# Fitting a minibinder to an SMI1/KNR4 family protein

A leucine on one strand of the target lies among the aliphatic side chains of the binder, with acidic loops and an aromatic stretch of helix elsewhere in the site. The target is an SMI1/KNR4 family protein from Rhizobiaceae, and the 82-residue minibinder meets it mainly through helices 2 and 3.

Target sequence: MGRKGHGDRSRQLRVEWRWQREECLIVGDTENFALESGLSCPVENTSQQALGFFLIHLSGRRFGVRNSEATLLGCSVEAVEQRLAMRGSHVSERLASLSAEELAELYFLSFYGDTDHWTRSQNDFLESNVIWCPDGDAAFDDGSHVLQFDQGAHVRLVAFRNDVGKASDLTERTILADDYYSILKTWVSEFRMDRDIALENARR

Starting binder: MDFAESYEEFQRRYEDLKNSNLSRSEKYRKFRELRRDERRVLIDMIIFFRENLGEFSEEEYEEFVDLFDKMLEAFRRFDFRF

Structure prediction before any mutation:
């Protein structure tokens, strides 16, 4: 799926704001792995911020809140850039050996329980940098959880949603590492171009 | 809303959480709540700015941007691994 929703940016015609406001950036294949963002309000200041939404697509399932005011997309960019910078270091032999079901259960025991009984597992998750979300970003307030494991030439993604303390929409995909990281890099680059264009248009 | 008061409250909540005797699980959950609350205020600041565009004096605009950047920087620096 190519770049979606990029309309004519010449501004030589009065065009209804609806199609420009509804433009989405999708990088990758939503039936495999893709990142999607929707920009609703660029912010002029120095942080490259924009109001909008950020979604992770895995095997045709959507993880994240699709709402024009769901998150600060500059924070999403930073999160993706951190994952890019740490390529090859999202590793935990112990966690990676678990099935998707076991991972989701262990995550809930580790972080939603009321005791330190699971301190080793908590440390495994936090120190291995495998948690993409949730990490406090409102983009994922729909209960989405996405874990990334670097496995040499491949990346394993495990995603699920918190449904009243139980995992739902449990999804797992293994992707060529070069393809996965190319999608991340491309999304950052195209988002920044889209934000700059939107900001310039808003100034007029 | 007083965004400067919100900033000071978030700094205090972070330090209190960092120095608390709560379990690691409780700290993690409260840390996520803190980040969610801070992010909500950051979003509200953008909405407030958008709704009042053109009504800011140059001084008010600079003060608002400075506070926003300060709040965003604090948000980026908060680290669960106290």

All structures and outcomes here are computed, and none is confirmed by experiment. Each round changes the template, which is the best binder so far.

## Round 1: R29E and V65L

The R29E/V65L variant is predicted to bind the target worse. On helix 2, R29 rests against target Y112 and forms a salt bridge with target D114. Glutamate keeps neither contact, and may be repelled by the aspartate. On helix 3, L65 touches target N45 just as valine does, so the charge reversal is the likelier cause.

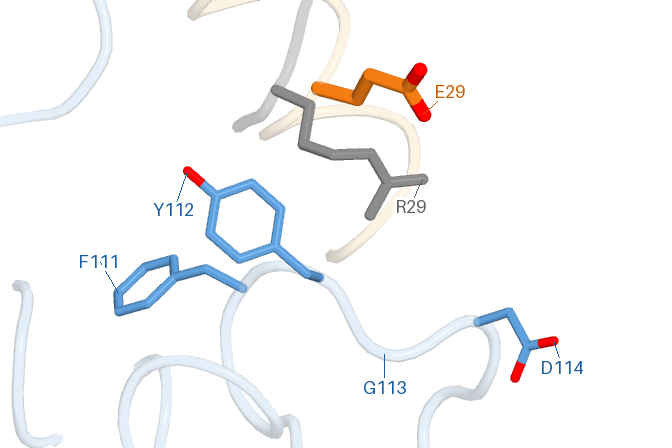
R29E near target Y112 and D114, with the old side chain gray, the new one orange and target residues blue. These views use one predicted model apiece and draw its polar contacts as dashes; the text goes by what most predictions agree on, which may be fewer bonds.

## Round 2: R32F and I43L

R32F with I43L is likely detrimental to binding. In the template's helix 2, R32 hydrogen-bonds to target Y112 and lies against target P134, while I43 fits among target L51, T71 and L72. The variant cannot be placed reliably. Either the rigid ring or leucine's different branching could spoil the fit.

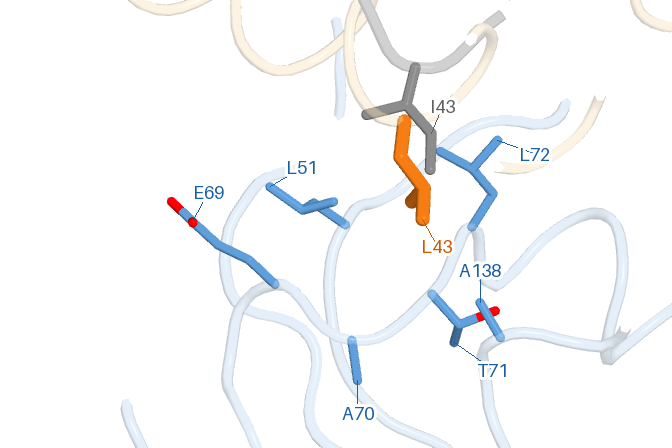
I43L beside target L51, T71 and L72.

## Round 3: R29I, R35K and I43N

The binder with R29I, R35K and I43N should bind far less avidly than the template. Its position on the target is uncertain, but the chemistry suggests several costs. Isoleucine cannot form R29's salt bridge, lysine may not reproduce R35's hydrogen bond to the backbone of target D135, and asparagine brings a polar amide to a largely nonpolar patch.

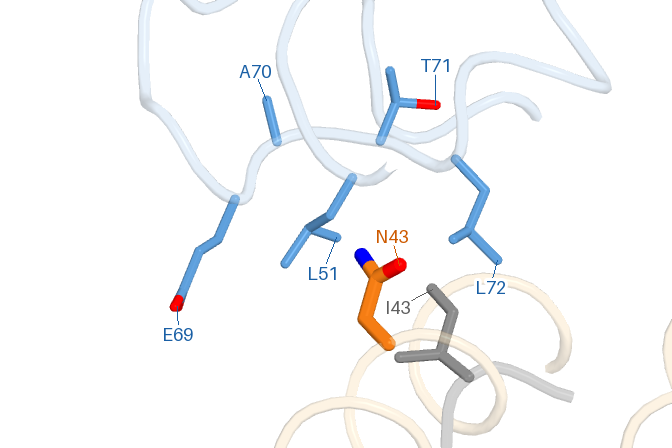
I43N beside target L51, T71 and L72.

## Round 4: R24F, Y28L and D69G

The R24F/Y28L/D69G variant is predicted to bind worse. In the template, R24 hydrogen-bonds to target D116 and N123, and its helix 2 neighbor Y28 hydrogen-bonds to target Y107 while leaning on target F111. On helix 3, D69 hydrogen-bonds to target N45. All of these polar side chains are removed, and glycine may also loosen the helix. With no dependable model of the complex, the effects cannot be separated.

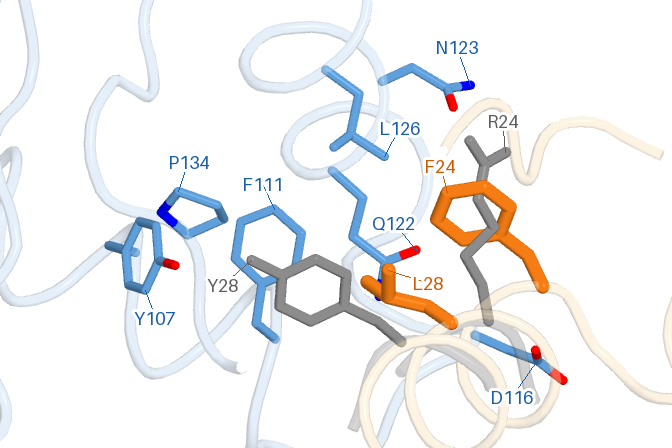
R24F and Y28L near target Y107, F111, D116 and N123.

## Round 5: I47V and D69Q

I47V with D69Q is likely neutral for binding. I47, on helix 2, lies against target E69, which the shorter valine only grazes. Binder Q69 exchanges the hydrogen bond to target N45 for one to target S47. This polar loop appears to accept more than one partner, and the starting design remains the template.

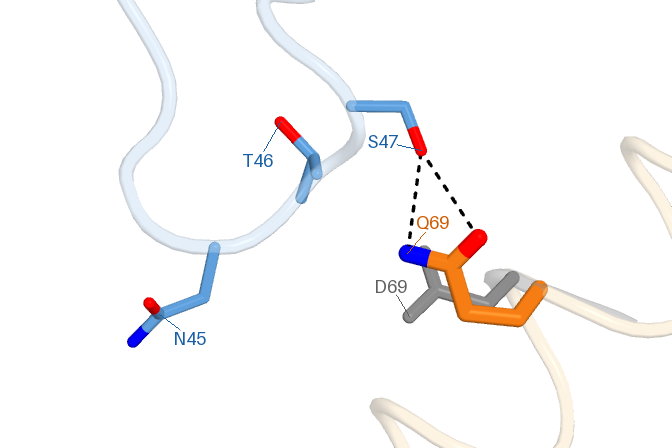
D69Q beside target N45, T46 and S47.

## Round 6: Y28H and R50N

The binder with Y28H and R50N should bind less avidly. H28 touches target Y112 in place of target Y107 and F111. Farther along helix 2, the short, uncharged N50 gives up arginine's salt bridge with target E69 and merely brushes target C41. The binder shifts, and I43 loses target L72. Weakening both ends of the helix plausibly unseats it.

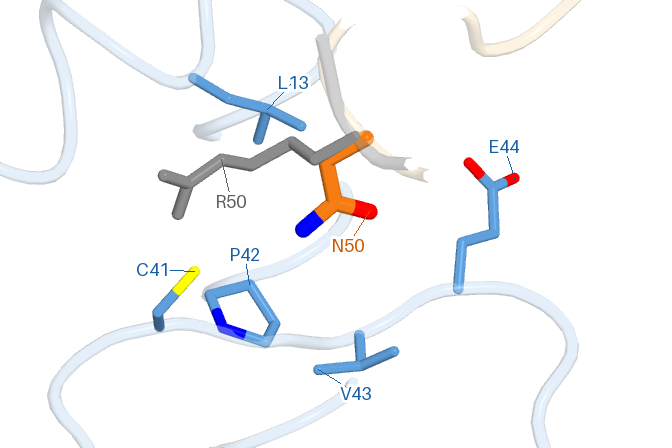
R50N near target C41, P42 and V43, with the old binder laid onto the new pose.

## Round 7: Y28D and L42F

The Y28D/L42F variant is predicted to bind worse. Aspartate puts a charge where tyrosine's ring meets target F111, and phenylalanine adds bulk where helix 2's L42 meets target L72. No trustworthy pose emerges. Leucine, histidine and aspartate at binder position 28 all accompany setbacks, which suggests that tyrosine matters, although it is never changed alone.

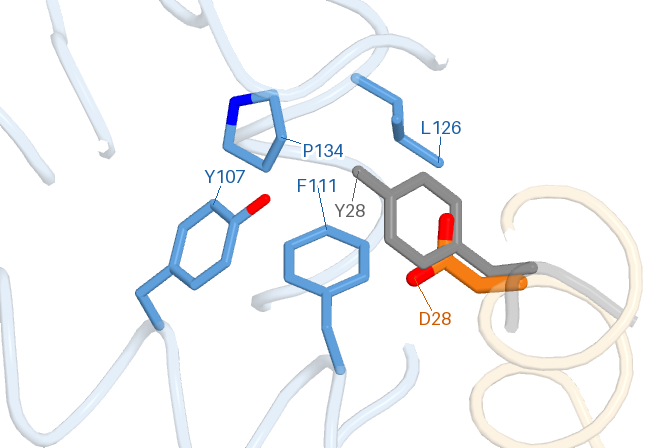
Y28D near target Y107 and F111, with the variant laid onto the earlier design's pose.

## Round 8: R24I and L42D

R24I with L42D is likely neutral for binding, so the template stands. I24 trades arginine's hydrogen bonds for nonpolar contact with target L126, while D42 nearly loses touch with target L72. A gain may offset a loss, or both positions may simply be tolerant.

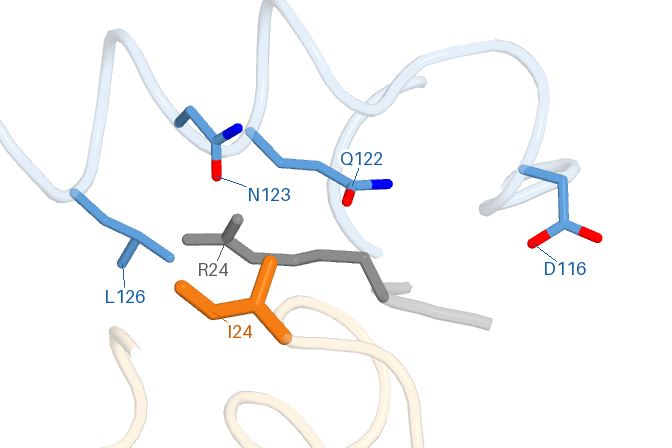
R24I near target D116, N123 and L126.

## Round 9: S23K, R35Q and F80W

The binder with S23K, R35Q and F80W should bind about as avidly as the template. K23, in the loop before helix 2, reaches target D114 and D116, which serine only skims. Near the C-terminus, the larger ring of W80 extends its contact from target L126 to target F111 and W118. However, Q35 loses the hydrogen bond to target D135, and the binder shifts, parting I43 from target L72. The gains and losses seem to cancel, and nothing is kept.

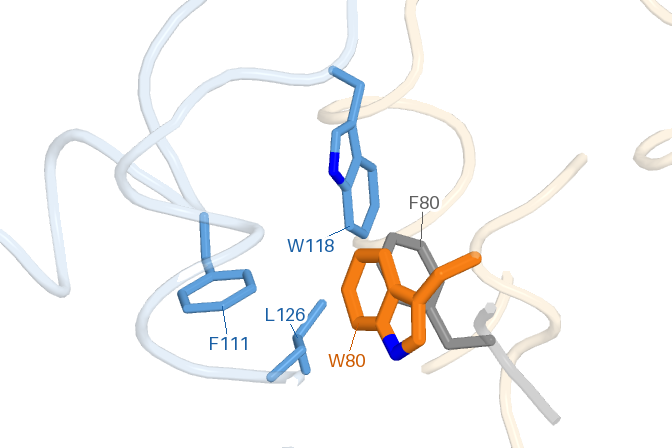
F80W beside target F111, W118 and L126.

## Round 10: R32G

The R32G variant is predicted to bind about as well, and is not retained. Glycine gives up the contacts with target Y112 and P134, but binder R36 gains a salt bridge with target D141 and binder F80 reaches target P134. Neighbors apparently compensate, so the loss of arginine alone is unlikely to explain round 2.

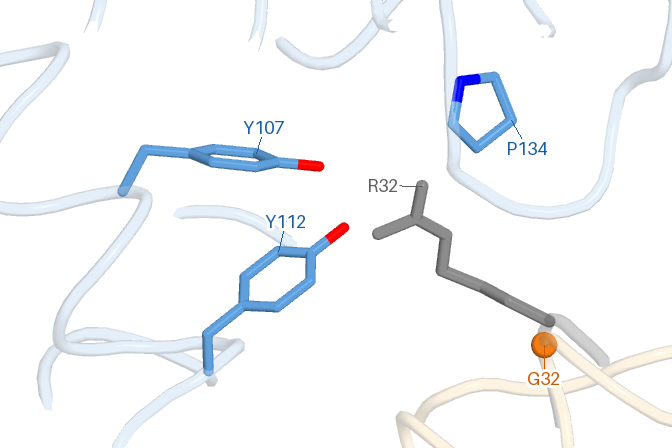
R32G near target Y107, Y112 and P134.

## Round 11: D69R

D69R is likely beneficial for binding, and the variant becomes the template. Where aspartate hydrogen-bonds to target N45, arginine lies against that residue and bonds to its backbone. Removing the negative charge may not be the whole explanation, since the glutamine variant of round 5 brings no net gain. The hold on the loop's backbone may be what helps.

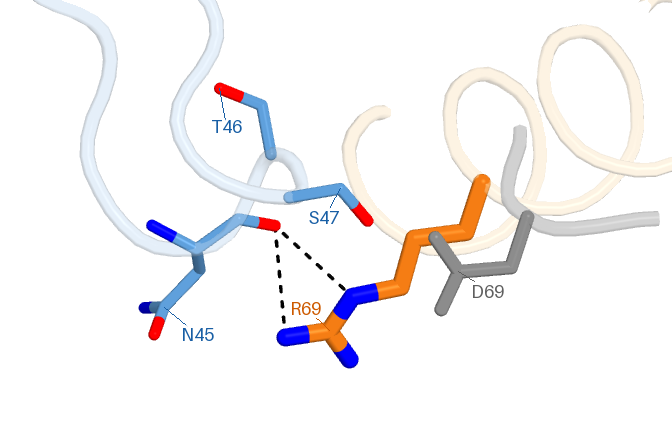
D69R beside target N45, T46 and S47.

## Round 12: R36H and F49L

The binder with R36H and F49L should bind more avidly than the template, and both changes are carried forward. H36, on helix 2, keeps arginine's contact with target G136 and adds a hydrogen bond to target D141. Binder R29 also gains a bond to the backbone of target F111. The compact imidazole may suit this acidic loop. Binder position 49 makes no lasting target contact with either side chain, though an indirect effect remains possible.

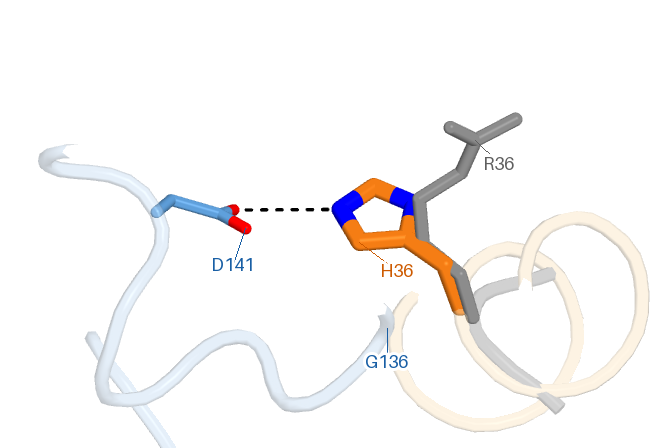
R36H beside target G136 and D141.

## Round 13: R40K

The R40K variant is predicted to bind about as well, leaving the template unchanged. On helix 2, R40 scarcely reaches target D141, whereas lysine forms a salt bridge with it. The new pairing brings no evident benefit, perhaps because binder H36 already engages that carboxylate.

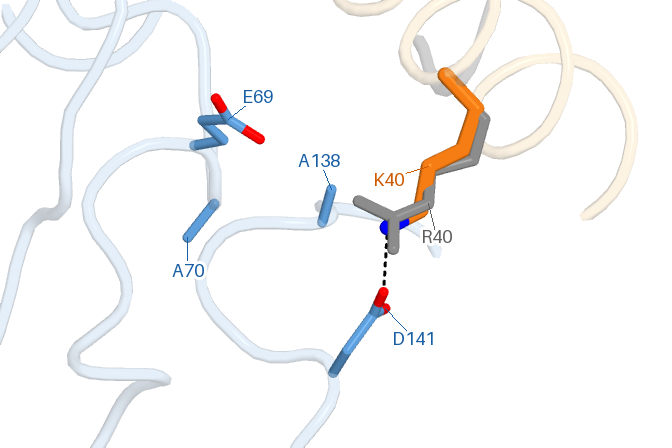
R40K near target A138 and D141.

## Round 14: S25L, V65I and R69N

S25L with V65I and R69N is likely beneficial for binding, and all three enter the template. S25, early in helix 2, has only glancing contacts in the outgoing template, whereas leucine settles against target F111 and Q122. I65 firms up valine's now marginal contact with target N45, and binder N69 preserves the bond to that residue's backbone. Binder R24 gains a salt bridge with target E127, and R35 takes over from R32 in bonding to the backbone of target D135. Fuller nonpolar packing is a plausible explanation, but no change is isolated.

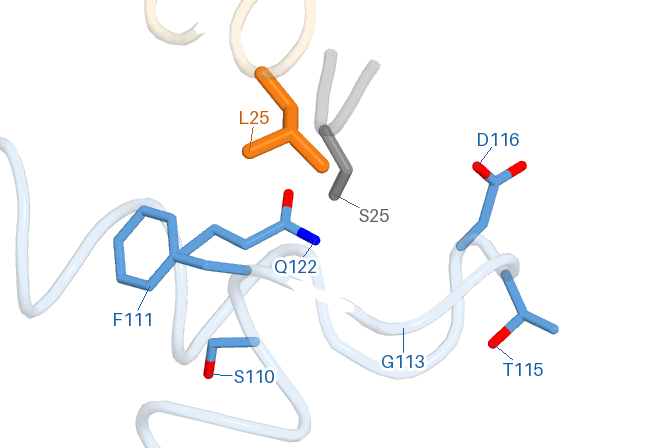
S25L beside target S110, F111 and Q122.

## Round 15: L53V

The binder with L53V should bind as avidly as the template, and the change is not kept. L53, on helix 2, just grazes target R14, and valine makes no stable contact. This peripheral position seems to contribute little.

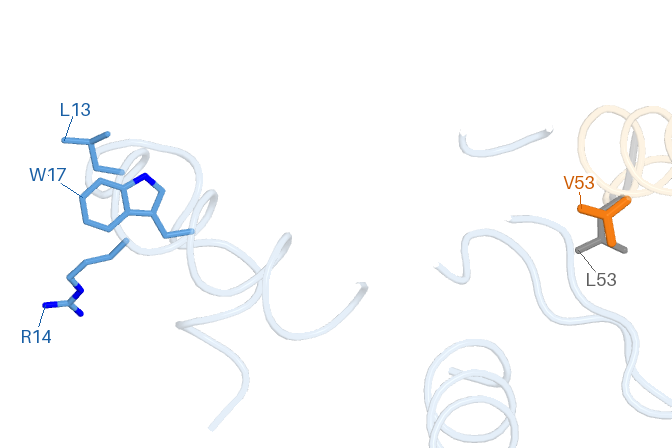
L53V near target L13, R14 and W17.

## Round 16: A74T and R76K

The A74T/R76K variant is predicted to bind about as well, and is set aside. On helix 3, neither alanine nor threonine at position 74 holds a target contact. K76 loses arginine's hydrogen bond to target S47 but keeps the salt bridge with target E78, suggesting that positive charge is the more useful feature.

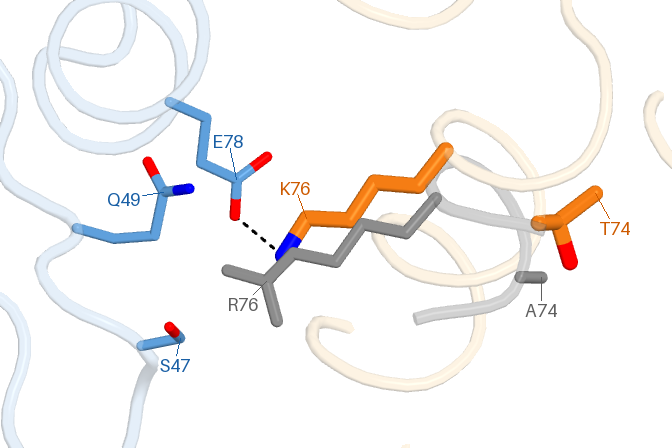
R76K and A74T, shown with target S47, Q49 and E78.

## The resulting design

The best design comes from round 14 and differs from the start by S25L, R36H, F49L, V65I and D69N. It is predicted to bind far better than the starting binder, with a confidently modelled interface.

Final binder: MDFAESYEEFQRRYEDLKNSNLSRLEKYRKFRELRHDERRVLIDMIIFLRENLGEFSEEEYEEFIDLFNKMLEAFRRFDFRF

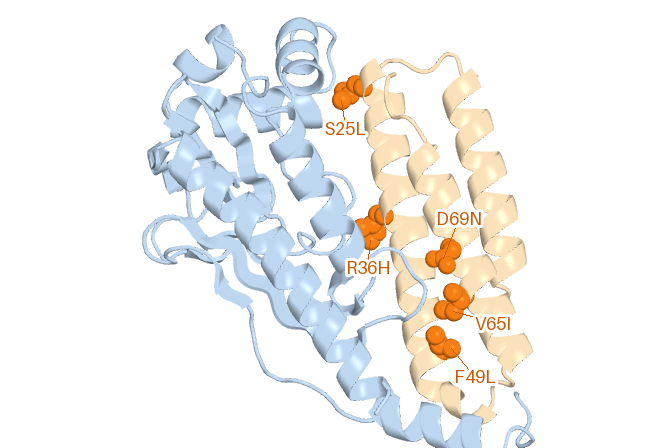
The final complex, with the target pale blue, the binder pale orange and the side chains that differ from the start as orange spheres.

## What the target wants

The predictions favor a helix 2 that covers two nonpolar patches. Binder I43 and I46 pack around target L51 and L72, with the apparently more tolerant L42 alongside. Binder L25 and Y28 supply an aliphatic chain and an aromatic ring against target F111.

The target's acidic residues are matched by basic or hydrogen-bonding side chains. Binder R35, H36 and R39 line the target loop from D135 to D141, while binder R24, R50 and R76 pair with target E127, E69 and E78, respectively. At target N45, the predictions favor isoleucine at binder position 65 and a backbone hydrogen-bond donor, arginine or asparagine, at position 69.

They argue against replacing binder Y28 or I43, placing an acid or isoleucine at position 29, or shortening R50 to a neutral amide. Each warning rests on combined changes, so the individual costs remain uncertain. Added contacts, such as those of binder K40 and W80, do not by themselves ensure stronger predicted binding.